# Antibody Recognition of a Histidine Phosphotransferase

A histidine set in a helix was the most distinctive residue of this binding site. It belonged to a histidine phosphotransferase from Sphingobacteriaceae, the target for a series of antibody Fv variants. All structures and outcomes described here were computed predictions, and none was checked by experiment.

Target sequence: MREKDVTIDLSYLQDLASDNKDFMVEMIDVFLLQTPNYLAVLEEGVVSKNFKTIADASHKIKPTLTFMGVASAKETITEMESWARKEENYEGILNDFNSLKEVFKTIYVKLEEKKSEFLAND

Starting Fv: VH: QVQLVQSGAEVKKPGASVKVSCKASGYTFTGYIMHWVRQAPGQGLEWIGYINPKPGRTYYNQKFKNRVTMTRDTSTSTAYMELSRLRSEDTAVYYCARAVFLFRRLVLILDIWGQGTTLTVSS VL: DIQMTQSPSSLSASVGDRVTITCKASQSLEFLGNQLLNWYQQKPGKAPKLLIYAASILQSGVPSRFSGSGSGTDFTLTISPVQAEDFATYYCQQSYDAALTFGAGTKLELK

Structure prediction before any mutation:
Amino acid sequence: MREKDVTIDLSYLQDLASDNKDFMVEMIDVFLLQTPNYLAVLEEGVVSKNFKTIADASHKIKPTLTFMGVASAKETITEMESWARKEENYEGILNDFNSLKEVFKTIYVKLEEKKSEFLAND
Amino acid sequence: QVQLVQSGAEVKKPGASVKVSCKASGYTFTGYIMHWVRQAPGQGLEWIGYINPKPGRTYYNQKFKNRVTMTRDTSTSTAYMELSRLRSEDTAVYYCARAVFLFRRLVLILDIWGQGTTLTVSS
Amino acid sequence: DIQMTQSPSSLSASVGDRVTITCKASQSLEFLGNQLLNWYQQKPGKAPKLLIYAASILQSGVPSRFSGSGSGTDFTLTISPVQAEDFATYYCQQSYDAALTFGAGTKLELK
């Protein structure tokens, strides 16, 4: 499934940072560097049907999605974590994971674009 | 010297609205988010939402989002919270509080609080 | 929302005692090695006052008899030795989620 246009809303991060561009760039960098690693662990959990691994990896991704304002991805990951903690609905978890993989490709591109905008106004 | 001064006590009937003000002094008003928190008699603290006074952007606790409106006037360094369709359970002390995000700890704190505004809703 | 459970709801102590207050979060408050939890003190008729941030760091001007510890879901505030001016209600507060939540409070009664 290809989700419709992924919406990235940096307004929460801007609110926290008081429009500090250096902090905005730093937090985007944290997302771009760490999220692929968390997704790889999540994928391992999904492939092995390991609910604990799924839950723990989902939980670690969540705050970064909050800061990057990716509401649909945050909703999906929260749902996956909830099901994994209850050890239920593996099919739903798998479907959500496959959707997330595609959504994150778009998120990375959009965040690189936003980072470039902050740096260009330096 | 840094301080938040709120408007005086209010008494309202059910179904009415109230608008509480919070005037900031001693710091750059538009540089910090303002939170609103309430406390019913004998109860704990309940978060209502925040406003970023620079753009005027708001974020509300889902419980209140259909009844609360937060605004500000940057020329007077004053934040406002309006609560409509009042009920008796809205009786509480309402606080404004300045938020600071501590970049090194990634933690949000409420470091300066207003004195509180008592709202009584009774028939 | 992240639920914050404080215990006990109230306690009595004498001046000089060691008091420990606990706070449990419904999910881990750890992000990038930081504990996104704060403690506030509220005296009767007054606004809350920040005591401790990031679980263990004292706010400027807070006496060293206050200390905080804990990580993940389990946090404690310790007052040792308790002084007469410490009669108050204490609240933990999480800042992991944009929607802030507070514990229900722990009332410390001094006798």

Residues are numbered sequentially along each chain, without an antibody numbering scheme. Binder residues are marked heavy or light, and unmarked residues belong to the target.

In the starting model, light Q27, S28 and Y96 gathered around the histidine, H59, while light F31 rested on P63 and F67. Heavy I33, Y50, N52 and R57 surrounded D15, and heavy K54 paired with D19. From CDR-H3, heavy F101, F103 and L106 converged on F23. Each variant was made from, and compared with, the working design, meaning the best one up to that point.

## The nonpolar surface around F67 and F23

The first design, F to L at light position 31, was predicted to bind less strongly than the starting Fv. The phenylalanine had lain against P63 and F67, but the leucine variant could not be placed reliably on the target, so no new contacts could be read. The starting Fv remained the working design.

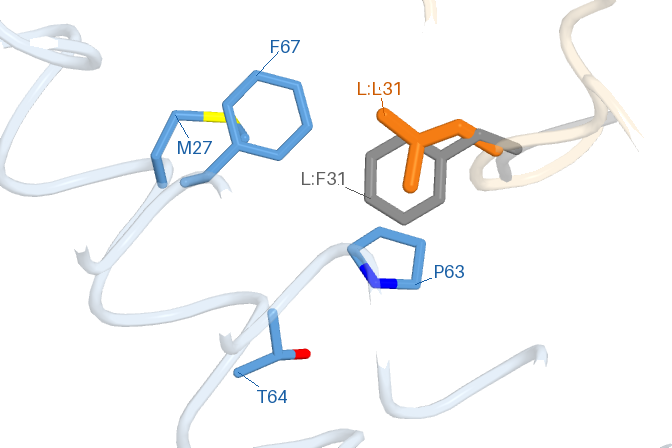
F to L at light position 31 beside M27, P63, T64 and F67, with the old side chain gray, the new one orange and target residues blue. The close-ups each come from a single predicted structure, whose polar contacts are dashed; the text counts only contacts that most of the models share.

In terms of predicted binding, F to Q at heavy position 103 was an improvement over the working design. The ring had touched A17 and F23, whereas glutamine met only F23. Heavy L106 gained contact with M27, although heavy G31 lost a backbone hydrogen bond to S18 and heavy Y50 eased away from D15. These contacts did not readily explain the gain, but an amide may have better suited the polar target loop from S18 to N20. The substitution was carried forward.

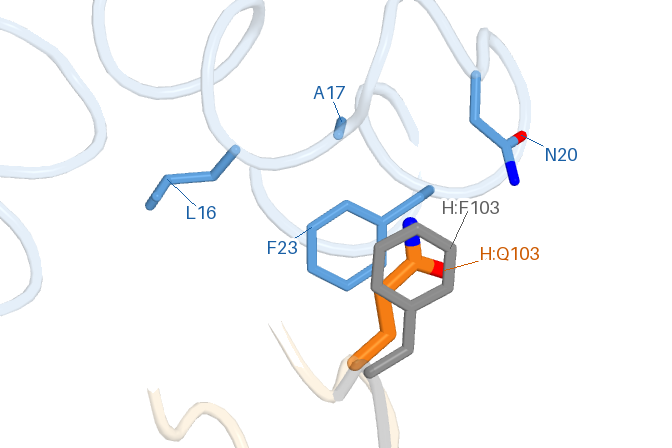
F to Q at heavy position 103, shown with L16, A17, N20 and F23.

Relative to the working design, L to F at heavy position 106 gave a roughly equivalent predicted binder. Leucine had bridged F23 and M27, while phenylalanine kept only M27. The contacts just lost at heavy G31 and Y50 returned, and light S28 settled against H59 as light Q27 left it. Gains and losses may have cancelled, and leucine stayed.

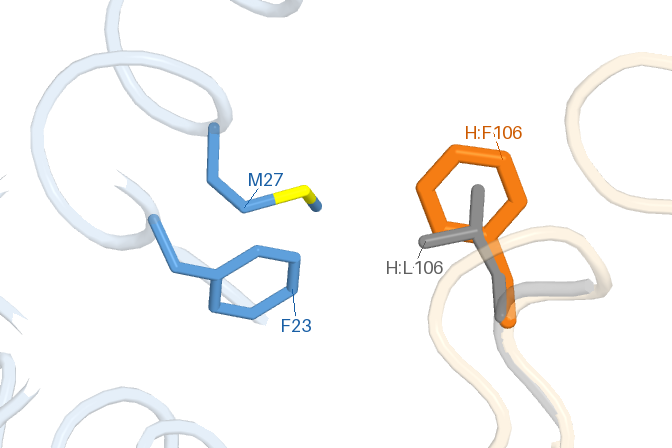
L to F at heavy position 106 beside F23 and M27.

## Between the D15 helix and the nonpolar surface

With R to Y at heavy position 57, predicted affinity was severely compromised. Arginine had leaned on S11 and formed a salt bridge with D15, and the tyrosine variant had no dependable modelled pose. A neutral phenol cannot supply the positive charge that complements aspartate, which plausibly contributed to the loss. Arginine was retained.

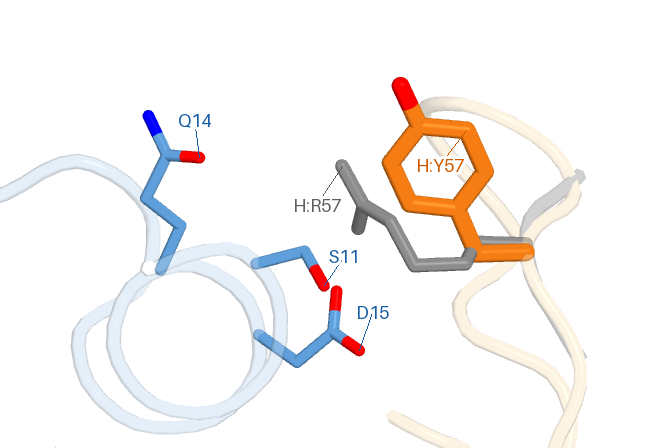
R to Y at heavy position 57 near S11, Q14 and D15, with the variant laid onto the earlier design's pose.

The design with L to W at heavy position 106 was expected to bind about as strongly as the working design. The indole gave up F23, kept M27 and reached V30 and F67, while heavy G31, Y50 and F101 also gained contacts. This position evidently had room for a large side chain, yet wider coverage brought no predicted benefit. Leucine again stayed.

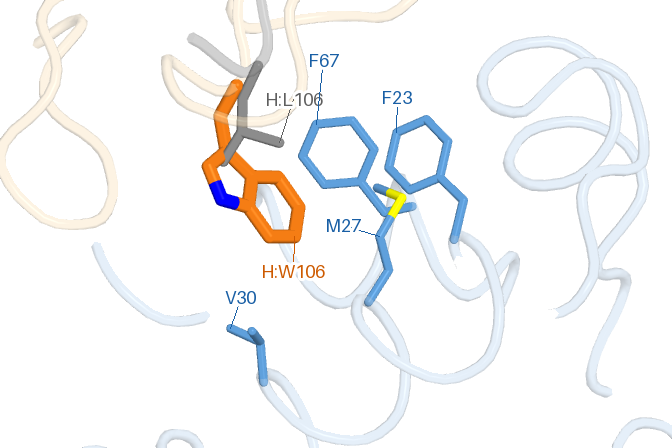
L to W at heavy position 106 among F23, M27, V30 and F67.

In terms of modelled binding, N to H at heavy position 52 was neither a clear gain nor a clear loss. Histidine remained against D15 but lacked asparagine's hydrogen bond to it, and heavy Y50 lost its own bond to D15. Those bonds may have been worth little on balance, since polar groups must shed water to form them. Asparagine was kept.

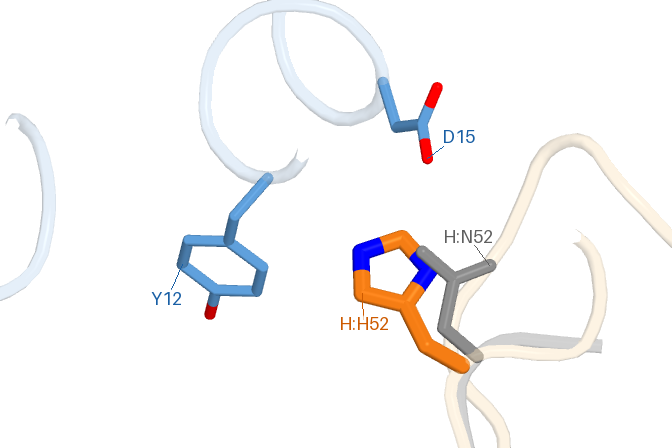
N to H at heavy position 52 beside Y12 and D15, with the old binder laid onto the new pose.

## CDR-L1 and the H59 helix

Made in the working design that now carried heavy Q103, F to L at light position 31 again gave a poorer predicted binder. This time the variant could be placed. Phenylalanine had covered P63, T64 and F67, whereas leucine missed T64. At H59, light Q27 lost its hydrogen bond and light Y96 its close packing. The broad ring probably fitted this surface better and helped seat its neighbours, and it was retained.

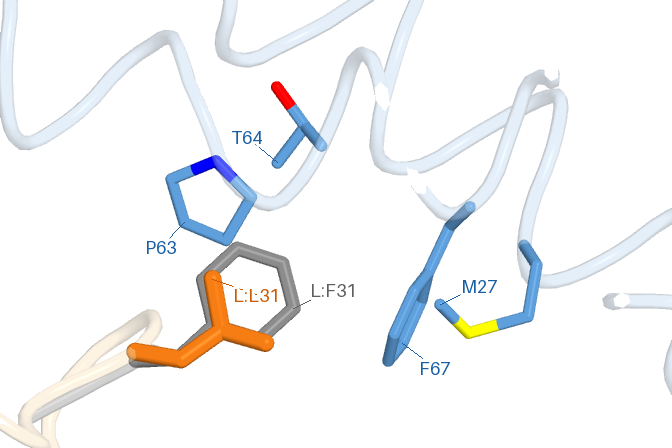
F to L at light position 31, shown with M27, P63, T64 and F67.

For Q to S at light position 27, predicted affinity was greatly improved. Glutamine, bonded to K62 in the starting model, had by now been touching H59 and hydrogen-bonding to it. Serine kept the contact without the bond, and heavy Y50 settled back against D15. So large a gain was not obvious from these changes, though a short side chain may have fitted beside H59 with less crowding or less loss of flexibility. This became the working design.

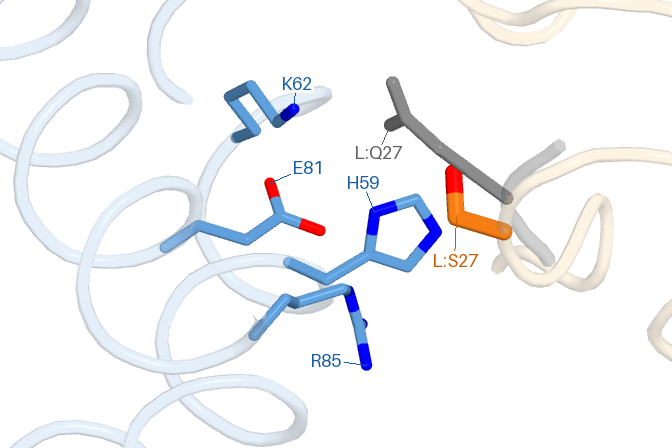
Q to S at light position 27 near H59, K62, E81 and R85.

## The D15 and H59 patches together

A design combining N to L at heavy position 52, S to D at light position 28 and F to Q at light position 31 was predicted to bind far less strongly. Heavy L52 touched S11, Y12 and D15, but its side chain could not hydrogen-bond, and heavy Y50 let go of D15. Light D28 kept the backbone bond to H59 and added a salt bridge with K60. Light Q31 met only P63, where the ring had spanned M27, P63, T64 and F67.

New links from heavy R57 to D9 and from heavy Y59 to K74 did not rescue the design, which was dropped. A cost for removing the ring would agree with the leucine variants at light position 31, but no substitution could be blamed alone.

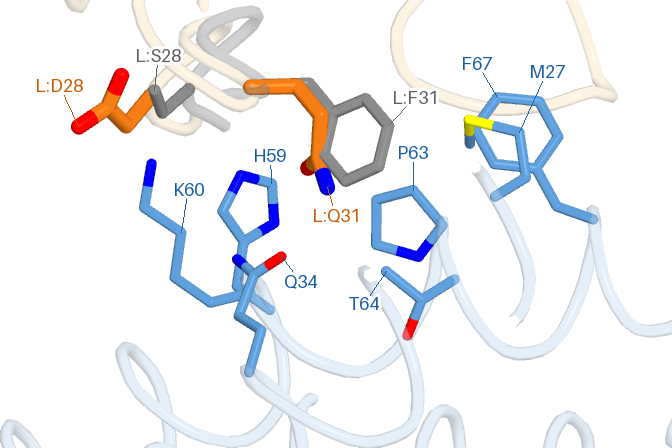
F to Q at light position 31 and S to D at light position 28, with target residues including H59, K60, P63 and F67.

In predicted binding, the combination of I to H at heavy position 33, Q to N at heavy position 103 and S to Q at light position 27 was a long step backward. Heavy H33 met Y12 instead of D15, and heavy Y50 again lost D15. In the working design, heavy Q103 had come to hydrogen-bond with N20 and the backbone of A17, whereas the shorter asparagine merely touched A17 and F23. Light Q27 regained its bond to H59. That reversal of a favorable substitution probably contributed, although its share could not be separated. None of these changes was kept.

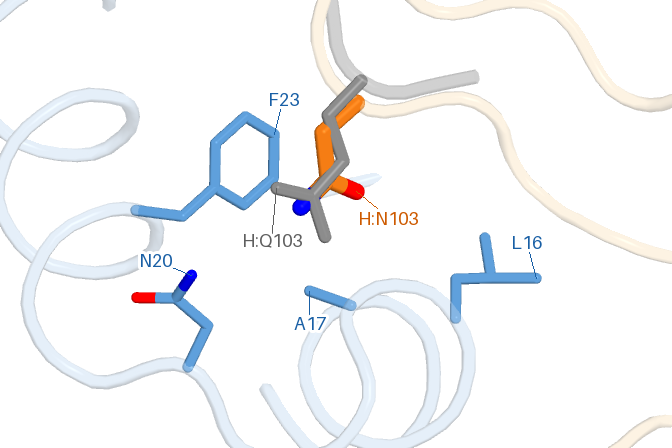
Q to N at heavy position 103 beside L16, A17, N20 and F23.

## CDR-H3 and CDR-L3

Relative to the working design, F to P at heavy position 101 made a much poorer predicted binder. Phenylalanine had nestled against L16 and F23, and the proline variant yielded no trustworthy arrangement of the complex. Proline removes the aromatic surface and restricts the backbone, either of which could have unsettled CDR-H3. Phenylalanine stayed.

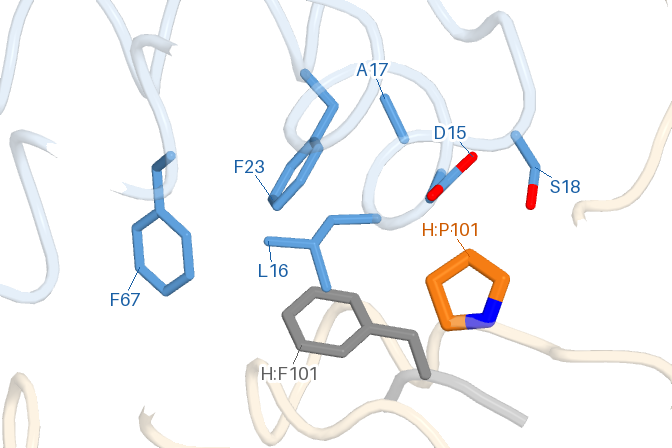
F to P at heavy position 101, with target residues including L16, A17, F23 and F67.

With I to L at heavy position 33 and A to P at both light positions 98 and 99, computed affinity was improved. Heavy L33 touched D15 as isoleucine had. Light P98 kept alanine's contact with Y12 and added T66, to which light D97 gained a hydrogen bond. Light position 99 made no persistent target contact before or after. The prolines may have held CDR-L3 in a suitable shape, but no variant isolated their effect from that of the leucine. All three substitutions were carried forward.

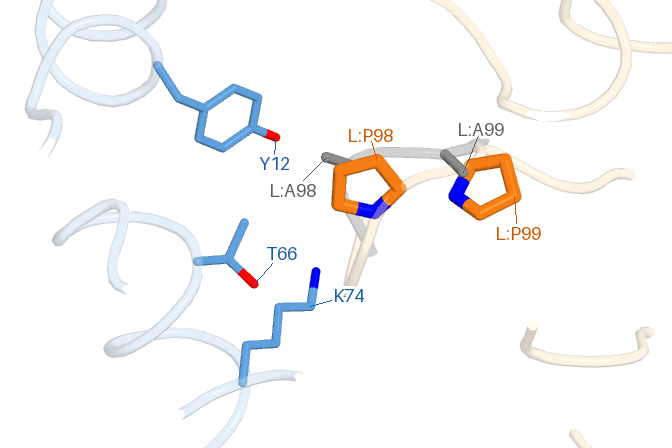
A to P at light positions 98 and 99 near Y12, T66 and K74.

The design with F to W at heavy position 101 was expected to bind less strongly. Tryptophan kept L16 and F23 and extended to L13 and F67. However, heavy K54 lost its salt bridge with D19, and heavy Q103 its bond to the A17 backbone. The larger ring may have gained its reach by displacing these polar partners, and phenylalanine was retained.

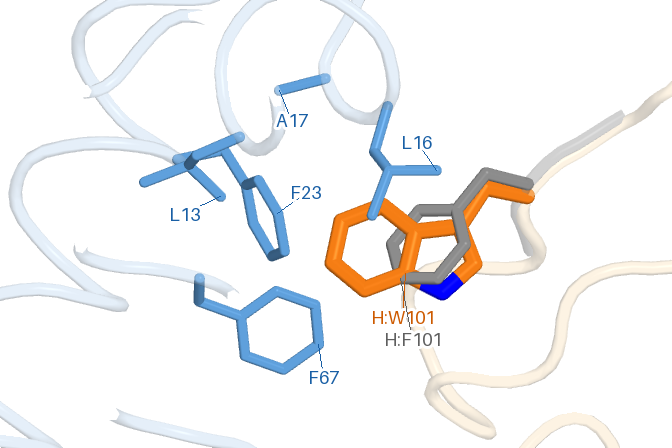
F to W at heavy position 101 among L13, L16, A17, F23 and F67.

## Polar contacts at H59 and D15

In terms of expected binding, S to T at light position 27 was a step backward from the working design. Threonine touched H59 as serine had and added a hydrogen bond to it, with no changes elsewhere. Both glutamine and threonine had thus bonded to H59 yet ranked below serine, suggesting that small size mattered more than this bond. Serine stayed.

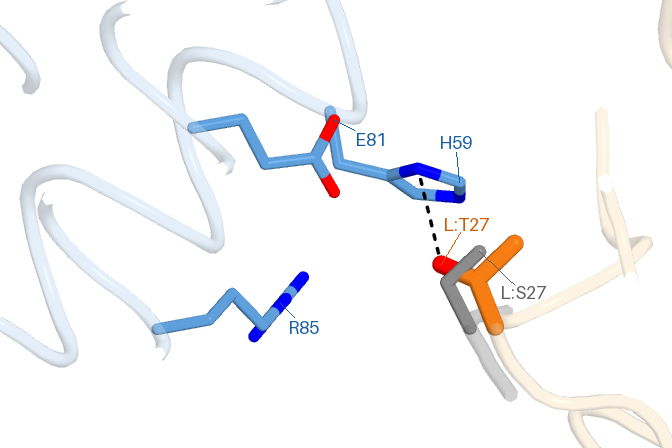
S to T at light position 27 beside H59, E81 and R85.

Repeated in the current working design, R to Y at heavy position 57 gave a poorer predicted binder. Tyrosine preserved the contact with S11 but lost the salt bridge with D15, and light F31 slipped off M27. The penalty was milder than before, but its recurrence supported a role for positive charge beside D15. Arginine was kept.

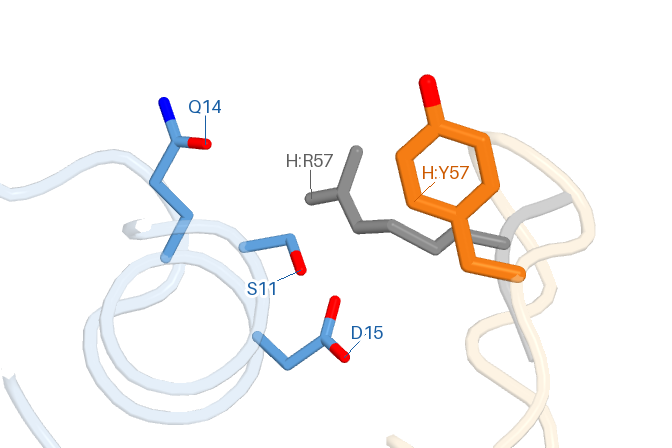
R to Y at heavy position 57, shown with S11, Q14 and D15.

## The whole interface

The best design overall carried I to L at heavy position 33, F to Q at heavy position 103, Q to S at light position 27, and A to P at light positions 98 and 99. It was predicted to bind far better than the starting Fv, and its interface was modelled with confidence.

Final Fv: VH: QVQLVQSGAEVKKPGASVKVSCKASGYTFTGYLMHWVRQAPGQGLEWIGYINPKPGRTYYNQKFKNRVTMTRDTSTSTAYMELSRLRSEDTAVYYCARAVFLQRRLVLILDIWGQGTTLTVSS VL: DIQMTQSPSSLSASVGDRVTITCKASSSLEFLGNQLLNWYQQKPGKAPKLLIYAASILQSGVPSRFSGSGSGTDFTLTISPVQAEDFATYYCQQSYDPPLTFGAGTKLELK

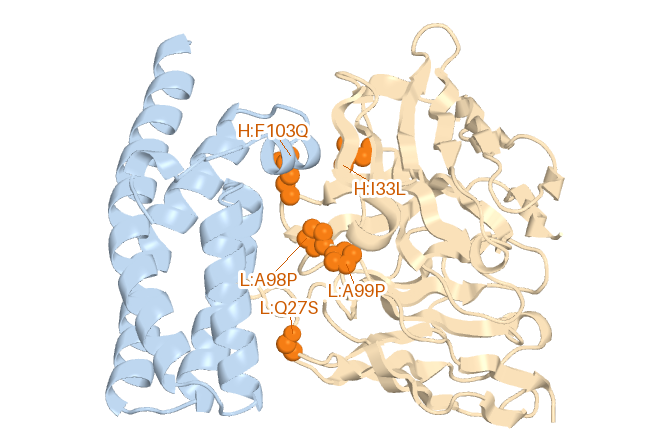
The whole final complex, with the target pale blue, the binder pale orange and the side chains that differ from the start as orange spheres.

Around D15, the predictions favored a positively charged arginine at heavy position 57, accompanied by hydrogen bonds from heavy Y50 and N52 and by heavy K54 opposite D19. On the nonpolar surface they favored phenylalanine at heavy position 101 and light position 31, with a polar glutamine at heavy position 103 facing the target loop. Beside H59 they favored a small serine at light position 27, alongside light Y96, which was never varied. Prolines at light positions 98 and 99 were favored as a set with heavy L33. Heavy position 106 tolerated larger aromatic residues, and heavy position 52 tolerated histidine, without benefit.

The predictions argued against trading the charge of heavy R57 for tyrosine, removing the ring of light F31, placing proline or tryptophan at heavy position 101, or enlarging light S27. At this site, additional contacts alone were a poor guide to predicted affinity.